Scientist: The target is a homing endonuclease LAGLIDADG domain-containing protein from Candidatus Wolfebacteria bacterium, from a family of DNA-cutting enzymes.
Target sequence: MQNLTKKQSSNQQNLIEEQIKTGHNTNKEIETDPNYIIWLINSYGSFGFTSSGLYRNKIPTFQLKMTVNKIKFLEQIRNYLGLKNKIYKYHYQDKDKSKREPQAILIIRDFKQLKDIIIPFFYKKLTGEKRSQFIKWLEKIGHDPEVSDRFKSLYRLYKLGAYDTNPQFTEKFKD
The binder is a 79-residue minibinder.
Starting design: EYHLDQAGDAIANMEGVPPGLHFQMIDAYQDVEQAFEDLPEDRKRRMDALLQQAVEVIANGGDEEDLERYDRQMRRVLQ

Modelled complex:
Amino acid sequence: MQNLTKKQSSNQQNLIEEQIKTGHNTNKEIETDPNYIIWLINSYGSFGFTSSGLYRNKIPTFQLKMTVNKIKFLEQIRNYLGLKNKIYKYHYQDKDKSKREPQAILIIRDFKQLKDIIIPFFYKKLTGEKRSQFIKWLEKIGHDPEVSDRFKSLYRLYKLGAYDTNPQFTEKFKD
Amino acid sequence: EYHLDQAGDAIANMEGVPPGLHFQMIDAYQDVEQAFEDLPEDRKRRMDALLQQAVEVIANGGDEEDLERYDRQMRRVLQ
């Protein structure tokens, strides 16, 4: 029984990985499953900082980056999160022919989107190294003096336990 | 009508631009996108003229010198 369960779980992950590799989605219900969305983000998402040209400050940023042929997965994630942010395509200038593929990027750095959507969605759903990255990111928001002051409240909400206890955040993505 | 979405689409689909400059333009556009609704009408019109010019520069091949100039001009309007 245990071998069959492990084999079934491994096959489902392989199916998801093949859909991502090929850029084709052959199973519509997998696309809408929250576990599928979480798996994509664990694989392709990052929490970091970008510079604001306007203020010369660091802005907390969530990025989801895939090769351009996978842009439909980015669109599905954006739609699931209820976002309308543009998806940017960029091409590496490849002087040495390193052959880096063109990338599509979903970039979220708006304060309300981070506070009300990104952090509440991921707070209880990330595990392993990605969760460690996420927690370090929250700590950097609070402690890095180059992060704009308006974003410091994201750290304060985290330290006050708001993402654990406040229904405004805990109920949005409960299912 | 304003060119905010049109400029965003043009920047989102630019090709042949160094990655550093491309990210710089994405960063500037996101600042504009977030601020645009709250700009006074005279600033909206000035920004929109720049957005229209940026669309045309990108459509004509995206010369780096022109792109860097529009990036700087957009940032000035936001100040």
How does it sit on the target?

Colleague: Mostly through helices 1 and 2. On helix 1, binder Asp5 and Asp9 form salt bridges with target Lys86, Ile11 and Ala12 lie against Tyr88, and Ala12 also pairs backbone to backbone with Lys89. On helix 2, His22 and Phe23 cover Tyr90, with Phe23 also reaching Ile105. Further along, Asp27, Gln30 and Asp31 all engage Arg109. Helix 4 adds Arg75 and Leu78, near Gly53 and Leu54. Everything here is computed, structures and outcomes alike: the verdicts come from a model's view of the interface, and nothing has been measured.

Scientist: The first change is p.Phe23Tyr, on helix 2, where Phe23 rests on target Tyr90 and Ile105. A labmate thinks this variant binds more poorly than the template. Is that so?

Colleague: Yes, the labmate's view matches the prediction: binding is worse, and the template stays. The model gives no trustworthy placement for the variant, so there are no new contacts to read. One possible reason is that tyrosine's hydroxyl brings polarity to a spot shared with greasy Ile105.

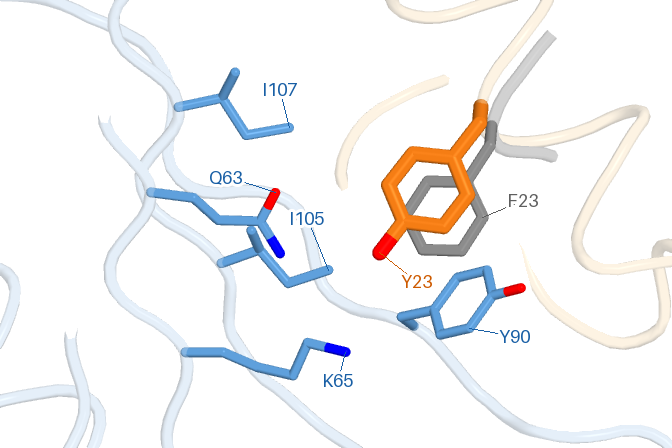
Close-up of p.Phe23Tyr, old side chain gray, new one orange and target residues blue, including Tyr90, Ile105 and Ile107. Dashes in these pictures mark polar contacts in a single prediction; the text counts only contacts that most of the models share.

Scientist: Next is p.Asn13Ile on helix 1. Asn13 hydrogen-bonds to target Lys89. Does the change make the binder hold the target better?

Colleague: No, it is predicted to bind worse, so the template is unchanged. Again the modelled pose is too uncertain to interpret. Isoleucine's side chain can't hydrogen-bond, so the link to Lys89 is probably what is missed.

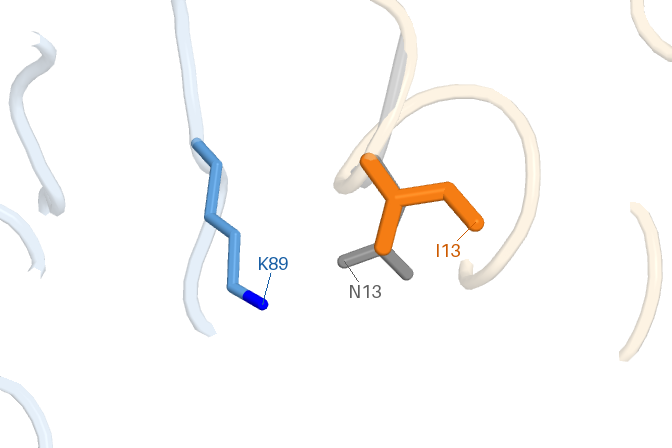
Close-up of p.Asn13Ile, laid onto the earlier design's pose, with target Lys89.

Scientist: Then p.Ala12Ser, also on helix 1. Ala12 touches target Tyr88 and shares a backbone hydrogen bond with Lys89. Would the variant bind less well than the template?

Colleague: Yes, less well by the prediction, and it is not carried forward. No reliable pose comes with it. Serine is only slightly larger than alanine but polar, which may suit the face of Tyr88 less.

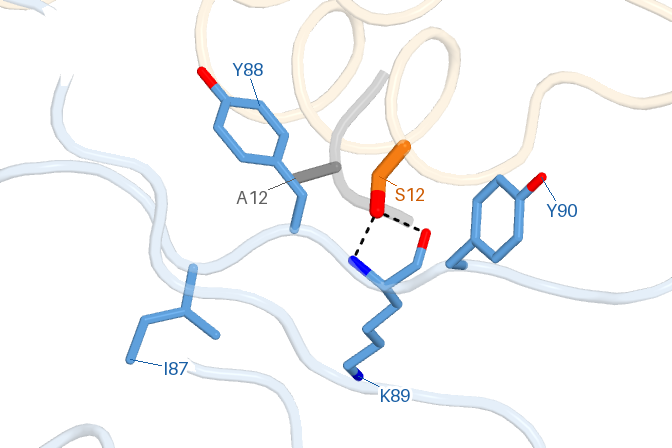
Close-up of p.Ala12Ser, with target Ile87, Tyr88, Lys89 and Tyr90.

Scientist: Were the binder to carry p.Asp5Val, how would it fare against the template? Asp5, on helix 1, has its salt bridge with target Lys86.

Colleague: Likely worse, the model says, so Asp5 stays. The variant's placement is unclear, but valine has no charge to offer a lysine, and that is the simplest explanation.

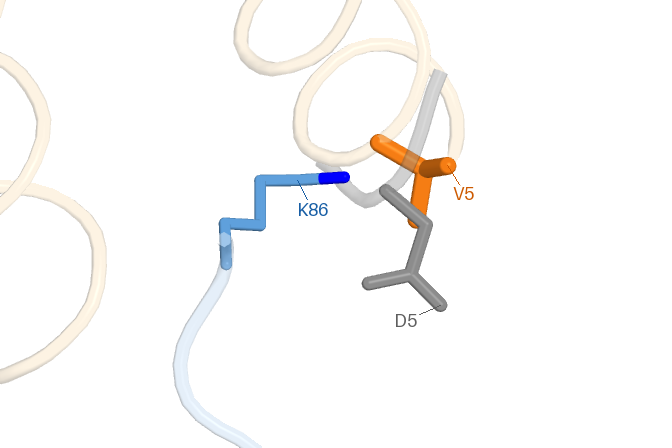
Close-up of p.Asp5Val, with target Lys86.

Scientist: Now p.Tyr29Glu on helix 2. Tyr29 only grazes target Lys86 and Tyr88. With glutamate there, would the binder hold on more firmly?

Colleague: No, less firmly, according to the prediction, and the template stands. An acid near a lysine sounds attractive, yet no dependable pose shows the two meeting. Losing the aromatic ring may matter, but the contacts don't settle it.

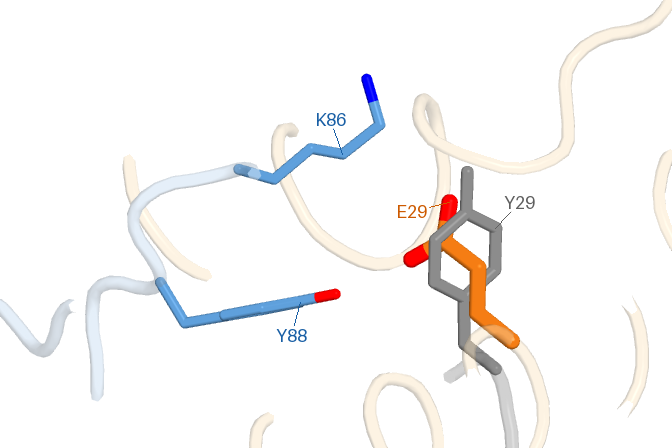
Close-up of p.Tyr29Glu, laid onto the earlier design's pose, with target Lys86 and Tyr88.

Scientist: The next trial is p.Asp31Glu, on helix 2, where Asp31 forms a salt bridge with target Arg109. Does it bring stronger binding than the template's?

Colleague: Yes, much stronger binding is predicted, and this variant becomes the template. The contacts don't explain why. In this model Glu31 makes only light contact with Ser52, Leu54, Tyr55, Ile59 and Arg150, without the salt bridge. Elsewhere, Phe23 moves from Tyr90 and Ile105 to Thr50, and Asp27 loses its backbone hydrogen bond to Arg109. Glutamate keeps the negative charge on a longer side chain, and that extra reach may help.

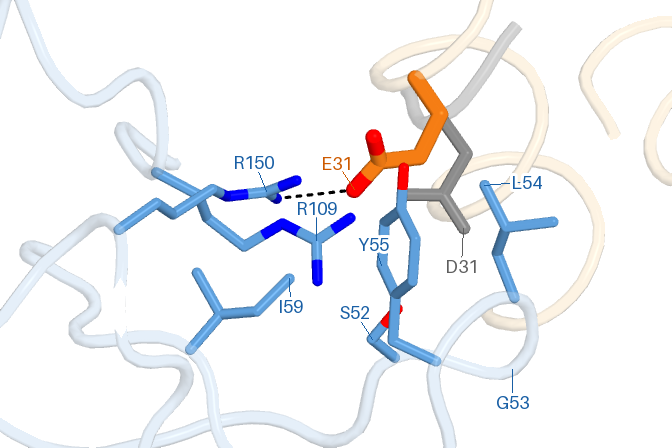
Close-up of p.Asp31Glu, with target residues including Leu54, Tyr55 and Arg109.

Scientist: Back to helix 1 with p.Asp5Trp. Asp5 still pairs with target Lys86. The labmate expects this one to bind more poorly than the template too. Do you agree?

Colleague: The prediction does, and by a wide margin: binding is far worse, so the change is dropped. There is no confident placement to inspect. Tryptophan, like valine, lacks the negative charge, and it is also very bulky.

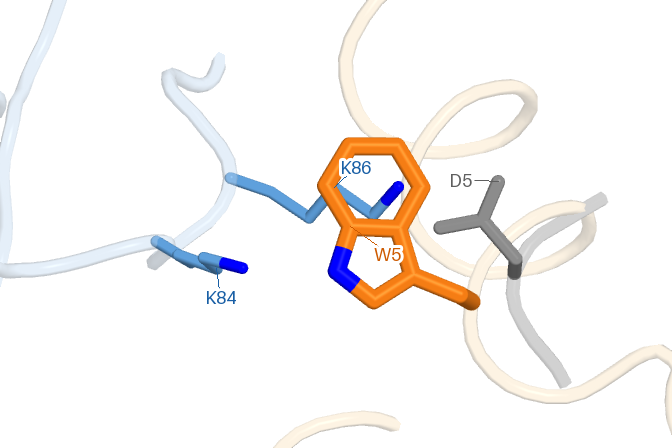
Close-up of p.Asp5Trp, laid onto the earlier design's pose, with target Lys84 and Lys86.

Scientist: Quick one: does p.His22Gln improve binding? His22, on helix 2, lies against target Tyr90.

Colleague: No, binding is predicted to get worse, and His22 stays. Gln22 remains against Tyr90, and its side chain even gains a hydrogen bond to the backbone of Lys89. That bond evidently doesn't make up the difference in the model; perhaps the lost aromatic ring counts for more beside a tyrosine.

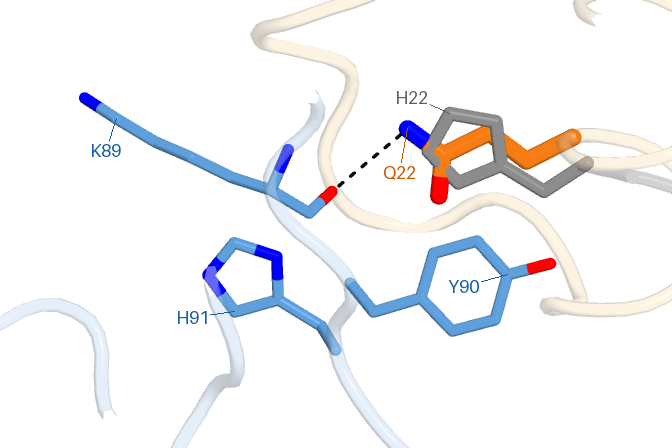
Close-up of p.His22Gln, with target Lys89, Tyr90 and His91.

Scientist: Would p.Glu15Leu bind less well than the template? Glu15 sits in the loop after helix 1, against target His91.

Colleague: Yes, far less well in the prediction, so the template is kept. No clear pose emerges. Leucine removes both charge and polarity beside a histidine, which is a plausible cause.

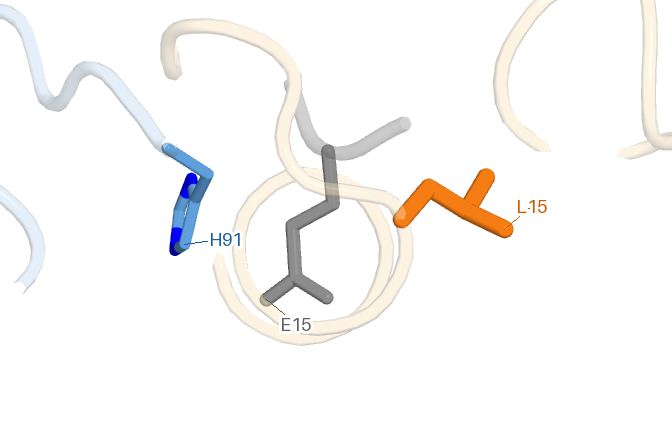
Close-up of p.Glu15Leu, laid onto the earlier design's pose, with target His91.

Scientist: Position 12 again, now with p.Ala12Leu. Ala12 still meets target Tyr88 and pairs through its backbone with Lys89. How would the variant compare with the template?

Colleague: Likely much worse, by the model's reckoning, and it goes no further. The variant has no pose worth trusting. Leucine is considerably larger than alanine, so there may be no room for it so close to Tyr88.

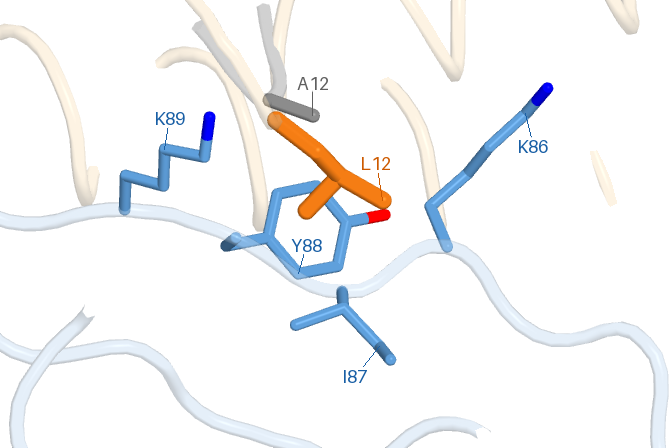
Close-up of p.Ala12Leu, laid onto the earlier design's pose, with target Lys86, Ile87, Tyr88 and Lys89.

Scientist: Now p.Asp27Tyr on helix 2. Asp27 has a salt bridge with target Arg109, and its side chain hydrogen-bonds to the backbone of Gly53. With tyrosine instead, would the binder grip more firmly?

Colleague: Yes, more firmly, the model predicts, and this becomes the new template. Tyr27 spreads over Thr50, Ile107 and Arg109, and its backbone hydrogen-bonds to Arg109. Phe23 also leaves Thr50 and settles on Tyr90, Ile105 and Ile107. The broad aromatic surface probably repays the lost charge pairing.

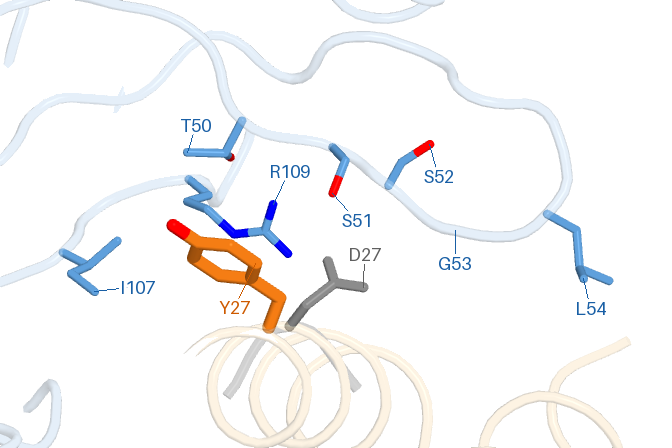
Close-up of p.Asp27Tyr, with target residues including Thr50, Gly53, Ile107 and Arg109.

Scientist: On this template, does p.Phe23Tyr give stronger binding? Phe23 now covers target Tyr90, Ile105 and Ile107.

Colleague: No, binding is predicted to weaken greatly, and Phe23 remains. Yet Tyr23 keeps all three contacts. Pro19 gains Tyr90, while Glu31 leaves Ser52. The contact list alone doesn't account for so large a drop; the added hydroxyl among isoleucines is again the likeliest suspect.

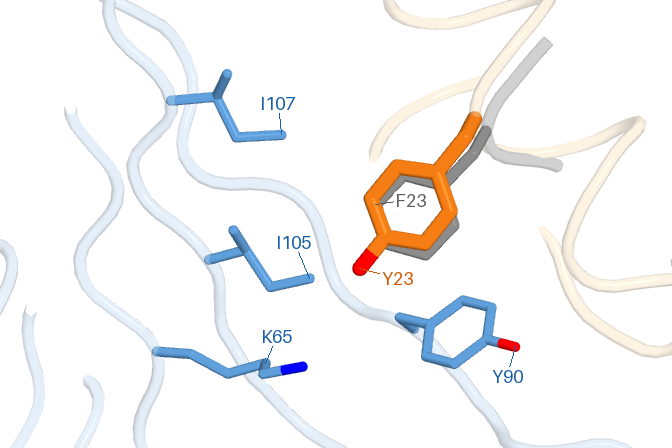
Close-up of p.Phe23Tyr on the newer template, with target Lys65, Tyr90, Ile105 and Ile107.

Scientist: And p.Ala12Ser on this template? Ala12 has the same contacts with target Tyr88 and Lys89 as before. The labmate now wonders whether it binds more strongly.

Colleague: The prediction says otherwise: far weaker, so Ala12 stays. Ser12 still touches Tyr88, and its side chain hydrogen-bonds to the backbone of Lys89. Meanwhile Asp5 loses its salt bridge with Lys86, and both Tyr27's backbone and Gln30 lose hydrogen bonds to Arg109. Gln30 gains only a contact with Ile107. The small polar addition may disturb a close fit.

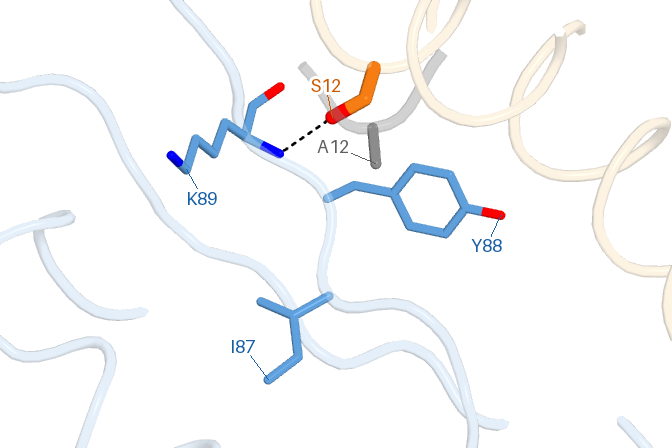
Close-up of p.Ala12Ser on the newer template, with target Ile87, Tyr88 and Lys89.

Scientist: Does p.Val17Glu make the binder better? Val17 is in the loop before helix 2 and has no steady contact with the target.

Colleague: No, much worse in the prediction, and the template is unchanged. With no contact before and no reliable pose after, the interface offers no explanation. All that is certain is that a charge replaces a greasy side chain.

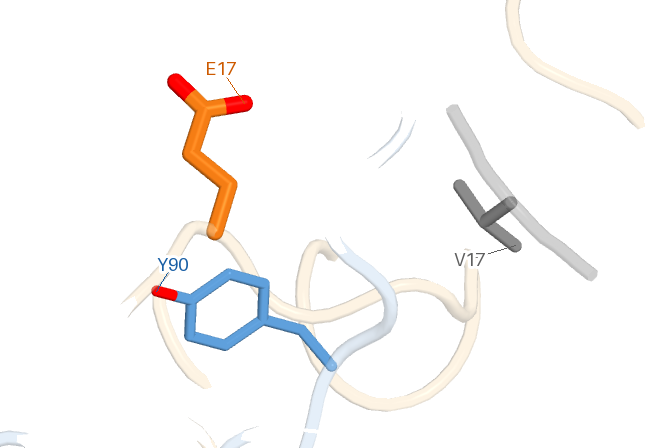
Close-up of p.Val17Glu, laid onto the earlier design's pose, with target Tyr90.

Scientist: Would p.Tyr29Pro bind less well than the template? Tyr29, within helix 2, now leans on target Lys86.

Colleague: Yes, far less well, as modelled, so Tyr29 is kept. The binder takes up a different pose, and Pro29 has no steady contact with the target. Proline fits poorly inside a helix, so it may disrupt the very helix that carries much of the interface.

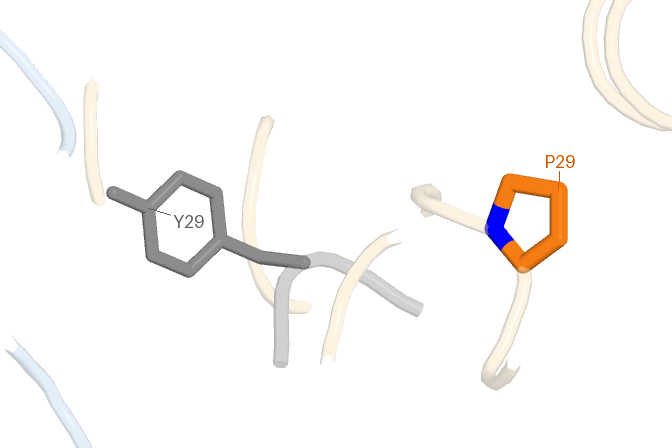
Close-up of p.Tyr29Pro, the old binder laid onto the new pose, with no target residue close enough to be drawn.

Scientist: Were the binder to carry p.His22Phe, how would it fare? His22 still lies against target Tyr90.

Colleague: Likely better than the template, the model says, so it takes over. Phe22 covers both Lys89 and Tyr90. Asp5 adds a backbone hydrogen bond to Lys86, and Pro19 shifts from Tyr92 to Tyr90, though Tyr27's backbone bond to Arg109 and Tyr29's contact with Lys86 are lost. A greasier aromatic ring probably suits Tyr90 better.

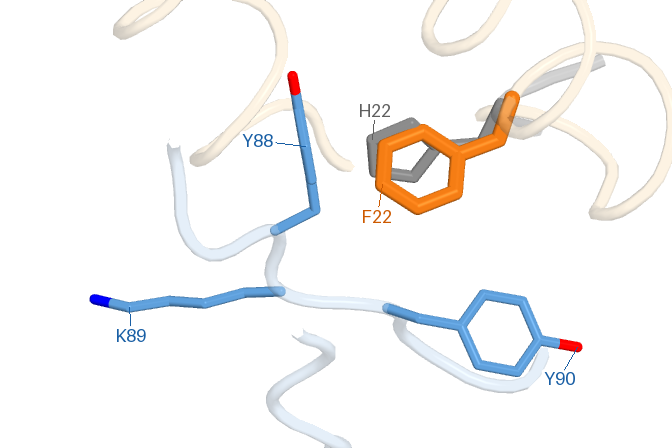
Close-up of p.His22Phe, with target Tyr88, Lys89 and Tyr90.

Scientist: So which design comes out best overall?

Colleague: That one, carrying p.His22Phe + p.Asp27Tyr + p.Asp31Glu. It is predicted to bind far better than the starting design, and its modelled interface is confident.
Final design: EYHLDQAGDAIANMEGVPPGLFFQMIYAYQEVEQAFEDLPEDRKRRMDALLQQAVEVIANGGDEEDLERYDRQMRRVLQ

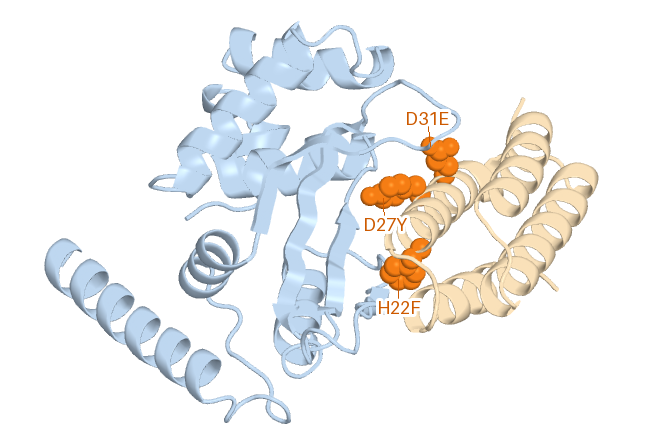
The whole final complex, target pale blue and binder pale orange, with the side chains that differ from the start as orange spheres.

Scientist: What does this target want from a binder, then?

Colleague: The predictions favor acids facing Lys86: Asp5 and Asp9 both pair with it, and neither valine nor tryptophan replaces Asp5 well. Beside Tyr88, position 12 should stay as small as alanine; serine and leucine both lose. Asn13 should keep its hydrogen bond to Lys89, and Glu15 its place by His91.

On helix 2, the target's Tyr90, Ile105 and Ile107 favor greasy aromatics. Phenylalanine beats histidine at 22, where glutamine falls short, and at 23 it beats tyrosine on both templates tried. Around Arg109, position 27 prefers a broad tyrosine to aspartate, while 31 prefers glutamate. In the final model Glu31 does pair with Arg109 and touches Tyr55, but why it helps so much remains open.

Avoid a charge at 17, and avoid glutamate or proline at 29, even though Tyr29 itself touches little. These lessons rest on single changes and a model's judgment, so whether any of these designs really binds is still unknown.